Shaping a minibinder for an Enterococcus aminopeptidase

A phenylalanine stands out on this Enterococcus aminopeptidase, in a mostly helical site that mixes nonpolar and charged side chains. A 90-residue minibinder meets it with two helices.

Target: MGWMDQLKENFSFSELTGLYQAYQKGNLDIKGLLNNDFLKKYTDFADLDAFMAKLGIKDENQIMDFLKDRGNRQKADQVVNAHTQFDSVIAMLKKALNQ

Starting binder: SPLEASIKFALSLIKNALKDFFASKLKLKKEEKLKLLKEVIKDKEKFIEENAKEHKEILGLNEKQVKEVKKEIEKIHDKAVNKFKKKIKQ

In silico complex, binder last:
């Protein structure tokens, strides 16, 4: 396995970049996607603020920048795995987009 | 602009991935680190082209924007390589 293949094993470049582009264009409304009905159905969070508090961020516009860092993505995935039906924050966001 | 922000975001992902990759290799024996460094340097143009292609496809870049992204990826690659070289010498 070459070094470039090893590099790609540890990040979701196309998925994160695509989500960020949608967010910047206004096509990804995180507050609307991770609304209370979604959170009640798929998670044990009462609201988006409870989720963000677990990540140590104050509002939803910080989420995509938070996810730039691999350590932050790992923390977010741990929180998501412990509190939701999803294995990762990207999987949760993709599910919300398809609702 | 939203596109410029998206390009910077994607470049940050590559930068962070290289940083984490090289950090994970610091425990290798010196000769193994030097072999890896030679492979990474040999593959510099392939790395630039493949990542620029991904930027183009995901973000819908024109040829001028692709050229600019290649320059930024090259800077990212060169900086990561130089940092790894310095740590091998320690």
């Amino acid at each position: 396995m070459g070094w470039m293949d090893q590099l790609k094993e540890n990040f979701s470049f196309s998925e994160l970049t695509g989500l960020y582009q949608a967010y910047q264009k206004g096509n990804l409304d995180i507050k609307g996607l991770l609304n209370n009905d979604f959170l009640k159905k798929y998670t044990d969070f009462a609201d988006l603020d409870a989720f963000m508090a677990k990540l140590g961020i104050k509002d939803e516009n910080q989420i995509m920048d938070f996810l730039k860092d691999r350590g932050n993505r790992q923390k977010a995935d741990q929180v998501v795995n412990a509190h939701t039906q999803f294995d990762s924050v990207i999987a949760m966001l993709k599910k919300a987009l398809n609702q | 602009s939203p596109l410029e922000a998206s390009i910077k975001f994607a470049l940050s992902l590559i930068k962070n991935a290289l940083k984490d990759f090289f950090a994970s290799k610091l425990k290798l024996k010196k000769e193994e680190k030097l072999k890896l460094l030679k492979e990474v340097i040999k593959d510099k143009e392939k790395f630039i082209e493949e990542n620029a292609k991904e930027h183009k496809e995901i973000l819908g870049l024109n040829e001028k924007q692709v050229k600019e992204v290649k320059k930024e990826i090259e800077k990212i690659h060169d900086k990561a390589v130089n940092k790894f070289k310095k740590k091998i010498k320690q």

Every structure and binding outcome here comes from computation, and none from measurement. Each step applies script-chosen mutations to the template, meaning the best binder so far, and only an improvement replaces it.

1. Binder helix 1 residues S12 and L13 both touch target K68, and L13 also meets target F11, F13 and L16. Suppose S12->E + L13->Y were present: would this be a poorer binder? Prediction: yes, a poorer one. E12 finds no steady partner, Y13 trades target K68 for R73, and binder N16 loses its hydrogen bond to the K68 backbone. Either mutation may be unsettling the fit there.

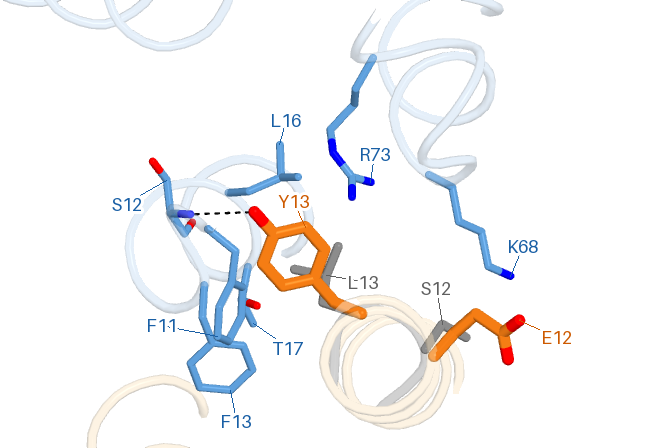
S12->E + L13->Y, with old side chains gray, new ones orange, and target residues including F11, F13, K68 and R73 blue. These views use one predicted model apiece and draw its polar contacts as dashes; the text follows the consensus of the predictions, so the two can differ.

2. Binder F9, in helix 1, lies among target L16, T17, Y20, M64 and K68. Can the F9->Y variant out-bind the template? Prediction: yes, it can. The ring keeps all those neighbours but T17 and gains a hydrogen bond to the target M64 backbone. The added hydroxyl probably anchors a ring that already fits. Y9 joins the template.

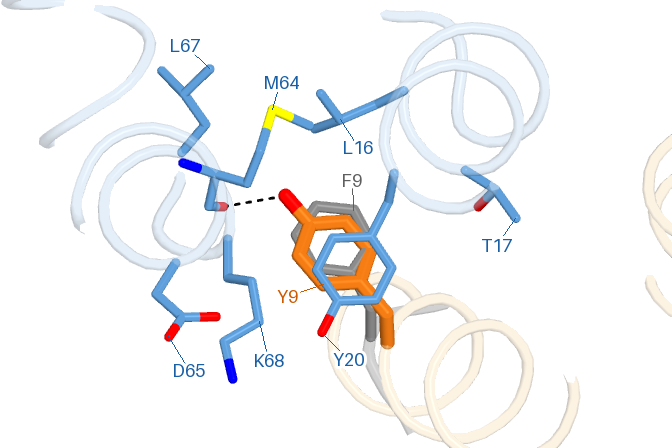
F9->Y among target L16, Y20, M64 and K68.

3. Binder I58, in helix 2, rests against target S14 and T17. Does the I58->A variant still hold on as well? Prediction: yes, about as well. Alanine keeps only S14, while binder H55 picks up target F13, perhaps compensating. The template retains I58.

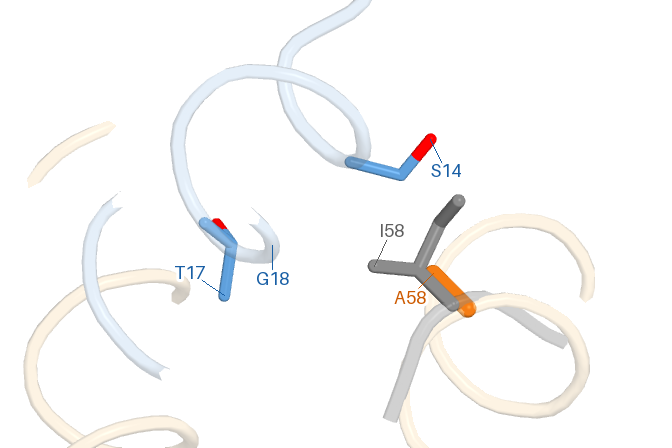
I58->A beside target S14, T17 and G18.

4. In binder helix 1, N16 hydrogen-bonds to the target K68 backbone, and D20 touches target R70 near the like-charged D69. How does N16->W + D20->Y stack up against the template? Prediction: far behind it. W16 meets target K68 and D69, and Y20 meets R70, but the hydrogen bond is gone. This charged patch seems to suit small polar partners better than bulky rings.

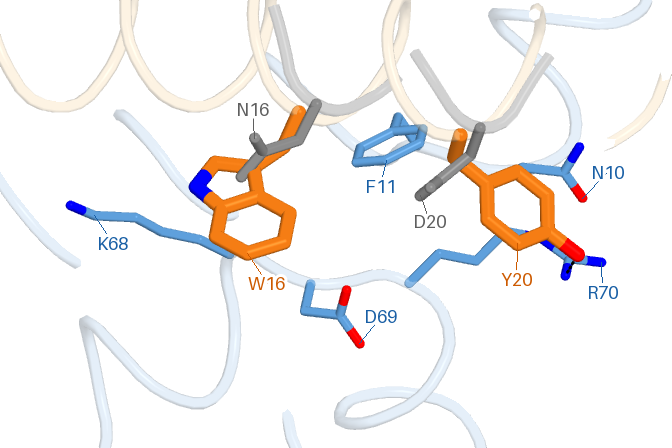
N16->W + D20->Y near target K68, D69 and R70.

5. Binder Y9 nestles among target L16, Y20, M64 and K68, bonding to the M64 backbone. Put plainly, does Y9->L help or harm binding? Prediction: it harms it greatly. No reliable complex emerges, so new contacts cannot be read. Leucine has neither ring nor hydroxyl, suggesting that being nonpolar is not enough here.

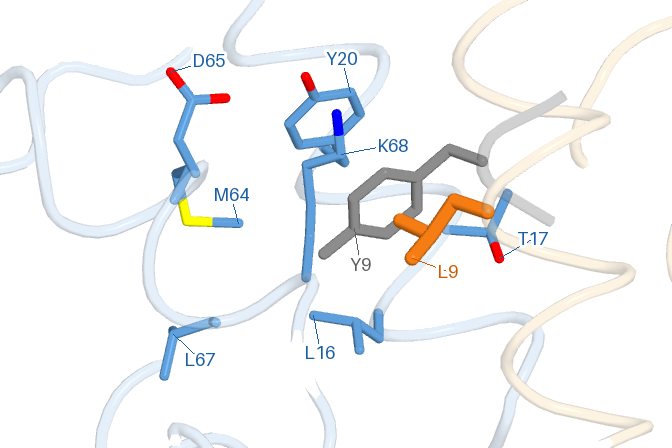
Y9->L with target L16, Y20, M64 and K68.

6. Binder L18, in helix 1, touches target L7. In helix 2, F47 covers target W3, M4 and L7, and L59 meets target T17 and Q21. With L18->R + F47->Y + L59->Y, would the binder be poorer? Prediction: yes, much poorer. Its placement becomes uncertain. Burying a charge or hydroxyl against nonpolar side chains may be costly, but no single mutation can be blamed.

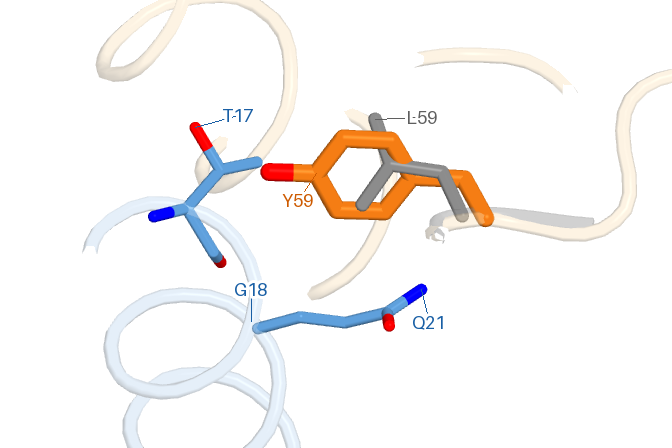
L59->Y, overlaid on the template's pose, near target T17, G18 and Q21.

7. In binder helix 2, K46 leans on target M4, and H55 touches and hydrogen-bonds to target T17. Can K46->A + H55->T out-bind the template? Prediction: yes, it can. A46 only grazes target M4, and T55 grazes target F13. Binder A10 and E54 now reach F13, while binder A17 shifts to target F11. Smaller side chains may let the helices settle differently, though other contacts are lost and the gain has no clear explanation. Both mutations are kept.

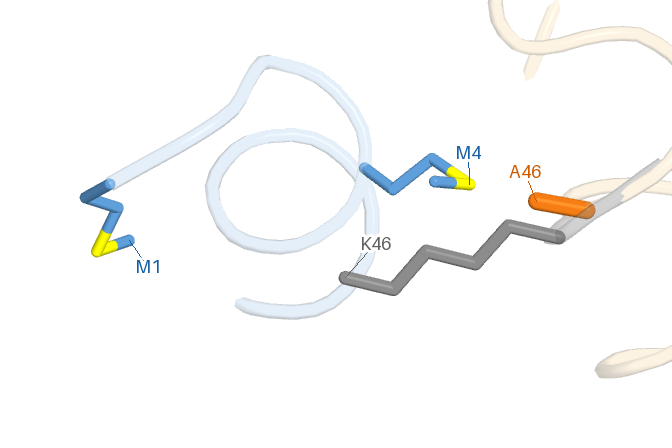
K46->A beside target M1 and M4.

8. Binder P2 and A5, early in helix 1, touch target Q24, while L59 meets target T17 and Q21. Does P2->F + A5->V + L59->M hold on as well as the template? Prediction: no, it holds on less well. F2 and V5 keep Q24, V5 adds target Y20, and M59 loses T17. Extra bulk at this end apparently brings no net benefit.

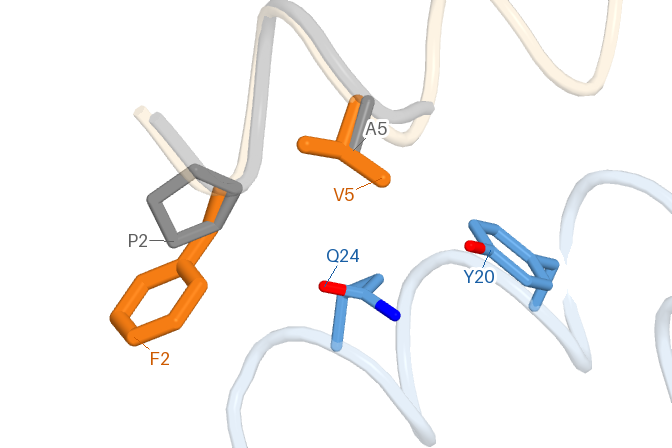
P2->F + A5->V near target Y20 and Q24.

9. Binder N62 sits in a loop, with no lasting target contact. How does N62->S compare with the template? Prediction: roughly level. Serine finds no partner either, which likely explains the tie. N62 stays.

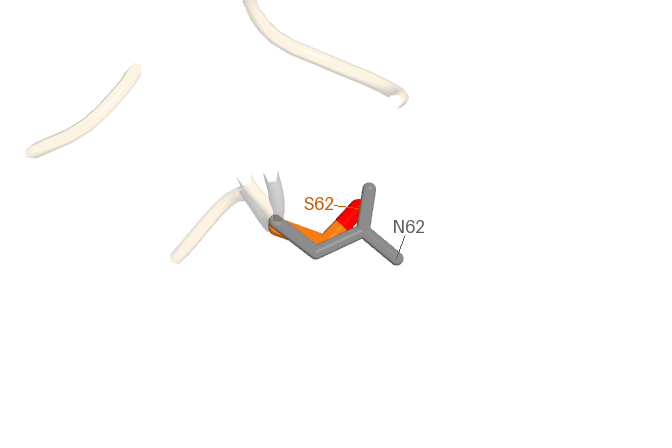
N62->S, with no target residue near enough to draw.

10. Binder Y9 still sets its ring against target L16, Y20, M64 and K68, with its hydrogen bond to M64. Does Y9->K help or harm binding? Prediction: it harms it severely. The modelled binder has no dependable position. A flexible, charged chain probably cannot fill the space as a ring does, in keeping with the leucine result.

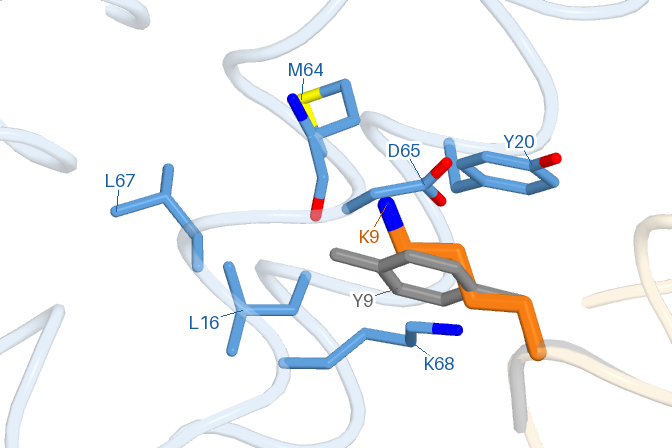
Y9->K, overlaid on the template's pose, among target L16, Y20, M64 and K68.

11. Binder P2 touches target Q24, and I58 now spans target F13, S14 and T17. Suppose P2->I + I58->A were present: would the binder be poorer? Prediction: yes, far poorer. I2 reaches target Q24 and K25, binder A5 loses Q24, and A58 keeps only T17. The tie in step 3 casts suspicion on I2, but I58 has since gained target F13 and may matter more in this template.

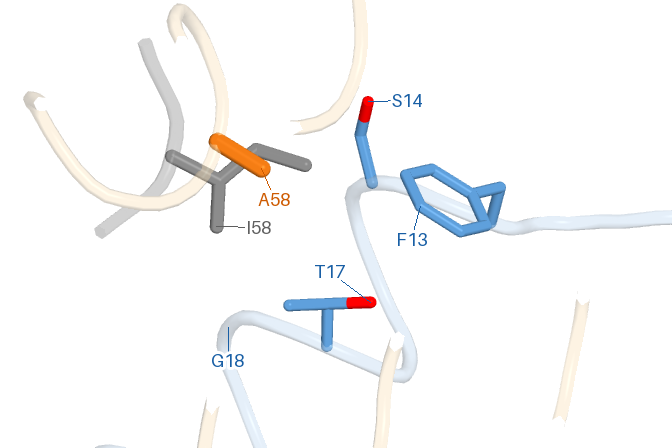
I58->A beside target F13, S14 and T17.

12. Binder L18 lies against target W3 and L7, and E54, in helix 2, against target F13. Can L18->F + E54->D out-bind the template? Prediction: no, it ties. Both positions keep their partners, and D54 adds a salt bridge to target K8. Such bridges compete with water, which may be why this one brings no evident gain. Neither mutation is kept.

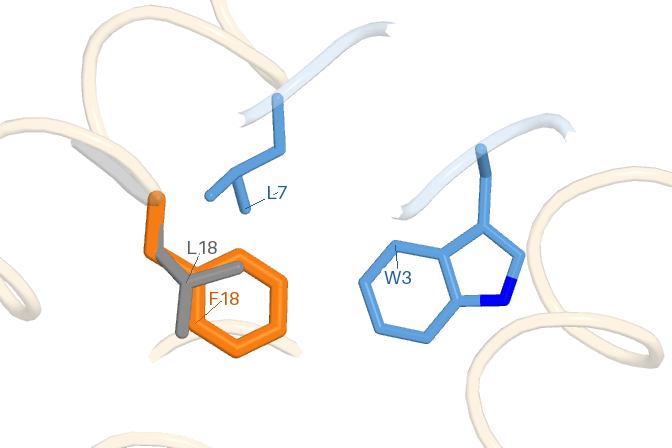
L18->F next to target W3 and L7.

13. Along binder helix 2, L36 brushes target W3, E50 forms a salt bridge with target K8, and N51 scarcely reaches target F11. Does L36->Y + E50->D + N51->M still hold on as well? Prediction: yes, and even better. Y36 rests on W3 and hydrogen-bonds to target Q6, D50 keeps the bridge, and M51 lies against target F11 and F13. Binder E54 also pairs with K8. Fuller cover of the target's rings plausibly helps, though the credit cannot be divided. All three enter the template.

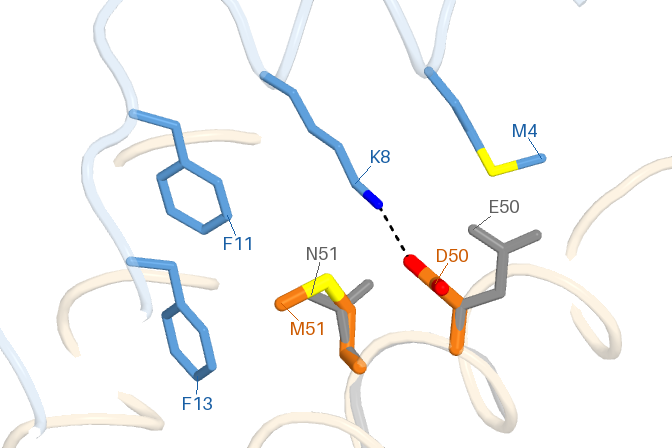
E50->D + N51->M near target M4, K8, F11 and F13.

14. Binder A17, in helix 1, meets target L7 and F11, while M51 covers target F11 and F13. How does A17->G + M51->V stack up? Prediction: behind the template. G17 hardly reaches its neighbours, V51 loses F11, and some contacts with target W3, Q6 and L7 lapse. The shorter side chains likely leave a gap, and glycine may also loosen the helix.

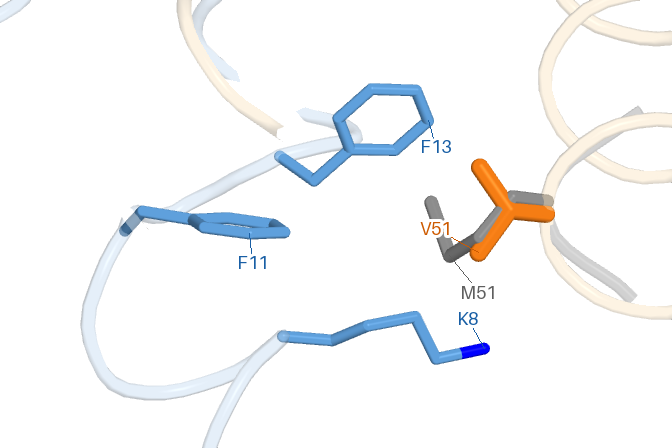
M51->V beside target K8, F11 and F13.

15. In binder helix 1, L13 contacts target F13, L16 and K68, and K25 hydrogen-bonds to target Q6. Does L13->P + K25->E help or harm binding? Prediction: it harms it badly. No trustworthy bound arrangement appears. Proline lacks the backbone hydrogen a helix needs and probably distorts this one, though E25 may contribute.

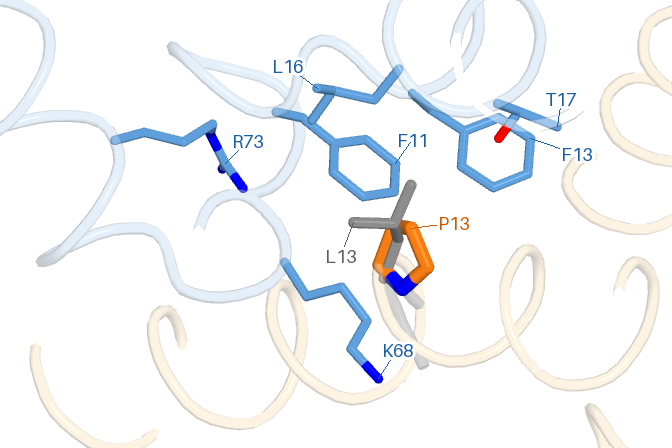
L13->P, overlaid on the template's pose, near target F13, L16 and K68.

16. Binder E39, in helix 2, only skims target W3. Suppose E39->K were present: would the binder be poorer? Prediction: no, about as good as before. K39 also skims W3, so charge seems to matter little at this fringe. The template keeps E39.

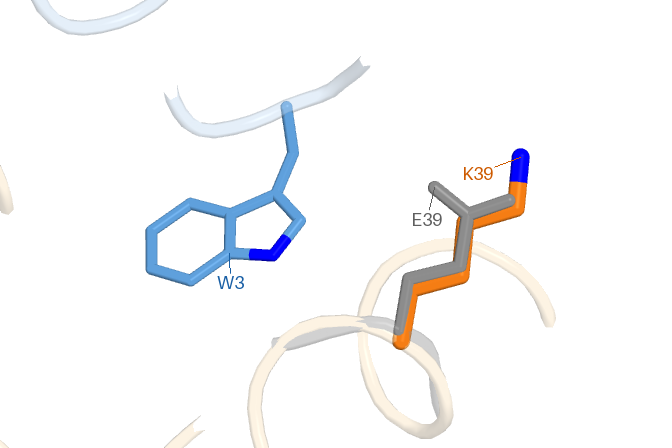
E39->K beside target W3.

The best design is the template from step 13, predicted to bind far better than the start. It carries F9->Y + L36->Y + K46->A + E50->D + N51->M + H55->T.

Final binder: SPLEASIKYALSLIKNALKDFFASKLKLKKEEKLKYLKEVIKDKEAFIEDMAKETKEILGLNEKQVKEVKKEIEKIHDKAVNKFKKKIKQ

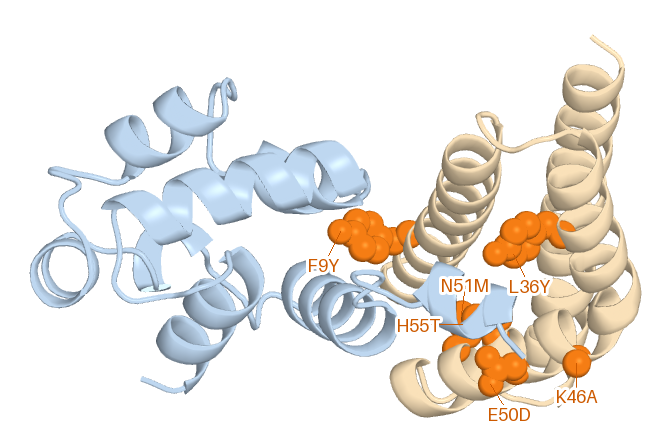
The final complex, with the target pale blue, the binder pale orange, and side chains that differ from the start as orange spheres.

What does this target want from a binder? The predictions most clearly favor an aromatic ring at binder position 9, preferably tyrosine, which can bond to the target M64 backbone. They also favor nonpolar cover of target F11 and F13, supplied by binder L13, A17, M51 and I58, and of target W3 and L7, supplied by binder L18, F21, Y36 and F47. Around these, the favored design pairs binder N16 with the target K68 backbone, D20 with target R70, and acids at 50 and 54 with target K8, while keeping positions 46 and 55 small. Beyond position 9, these preferences rest on grouped mutations and modelled contacts.

The predictions argue against leucine or lysine at binder position 9. With less certainty about the individual culprit, they disfavor proline or glycine within helix 1, bulky rings at 16 and 20, charge facing target L7, and large replacements for binder P2.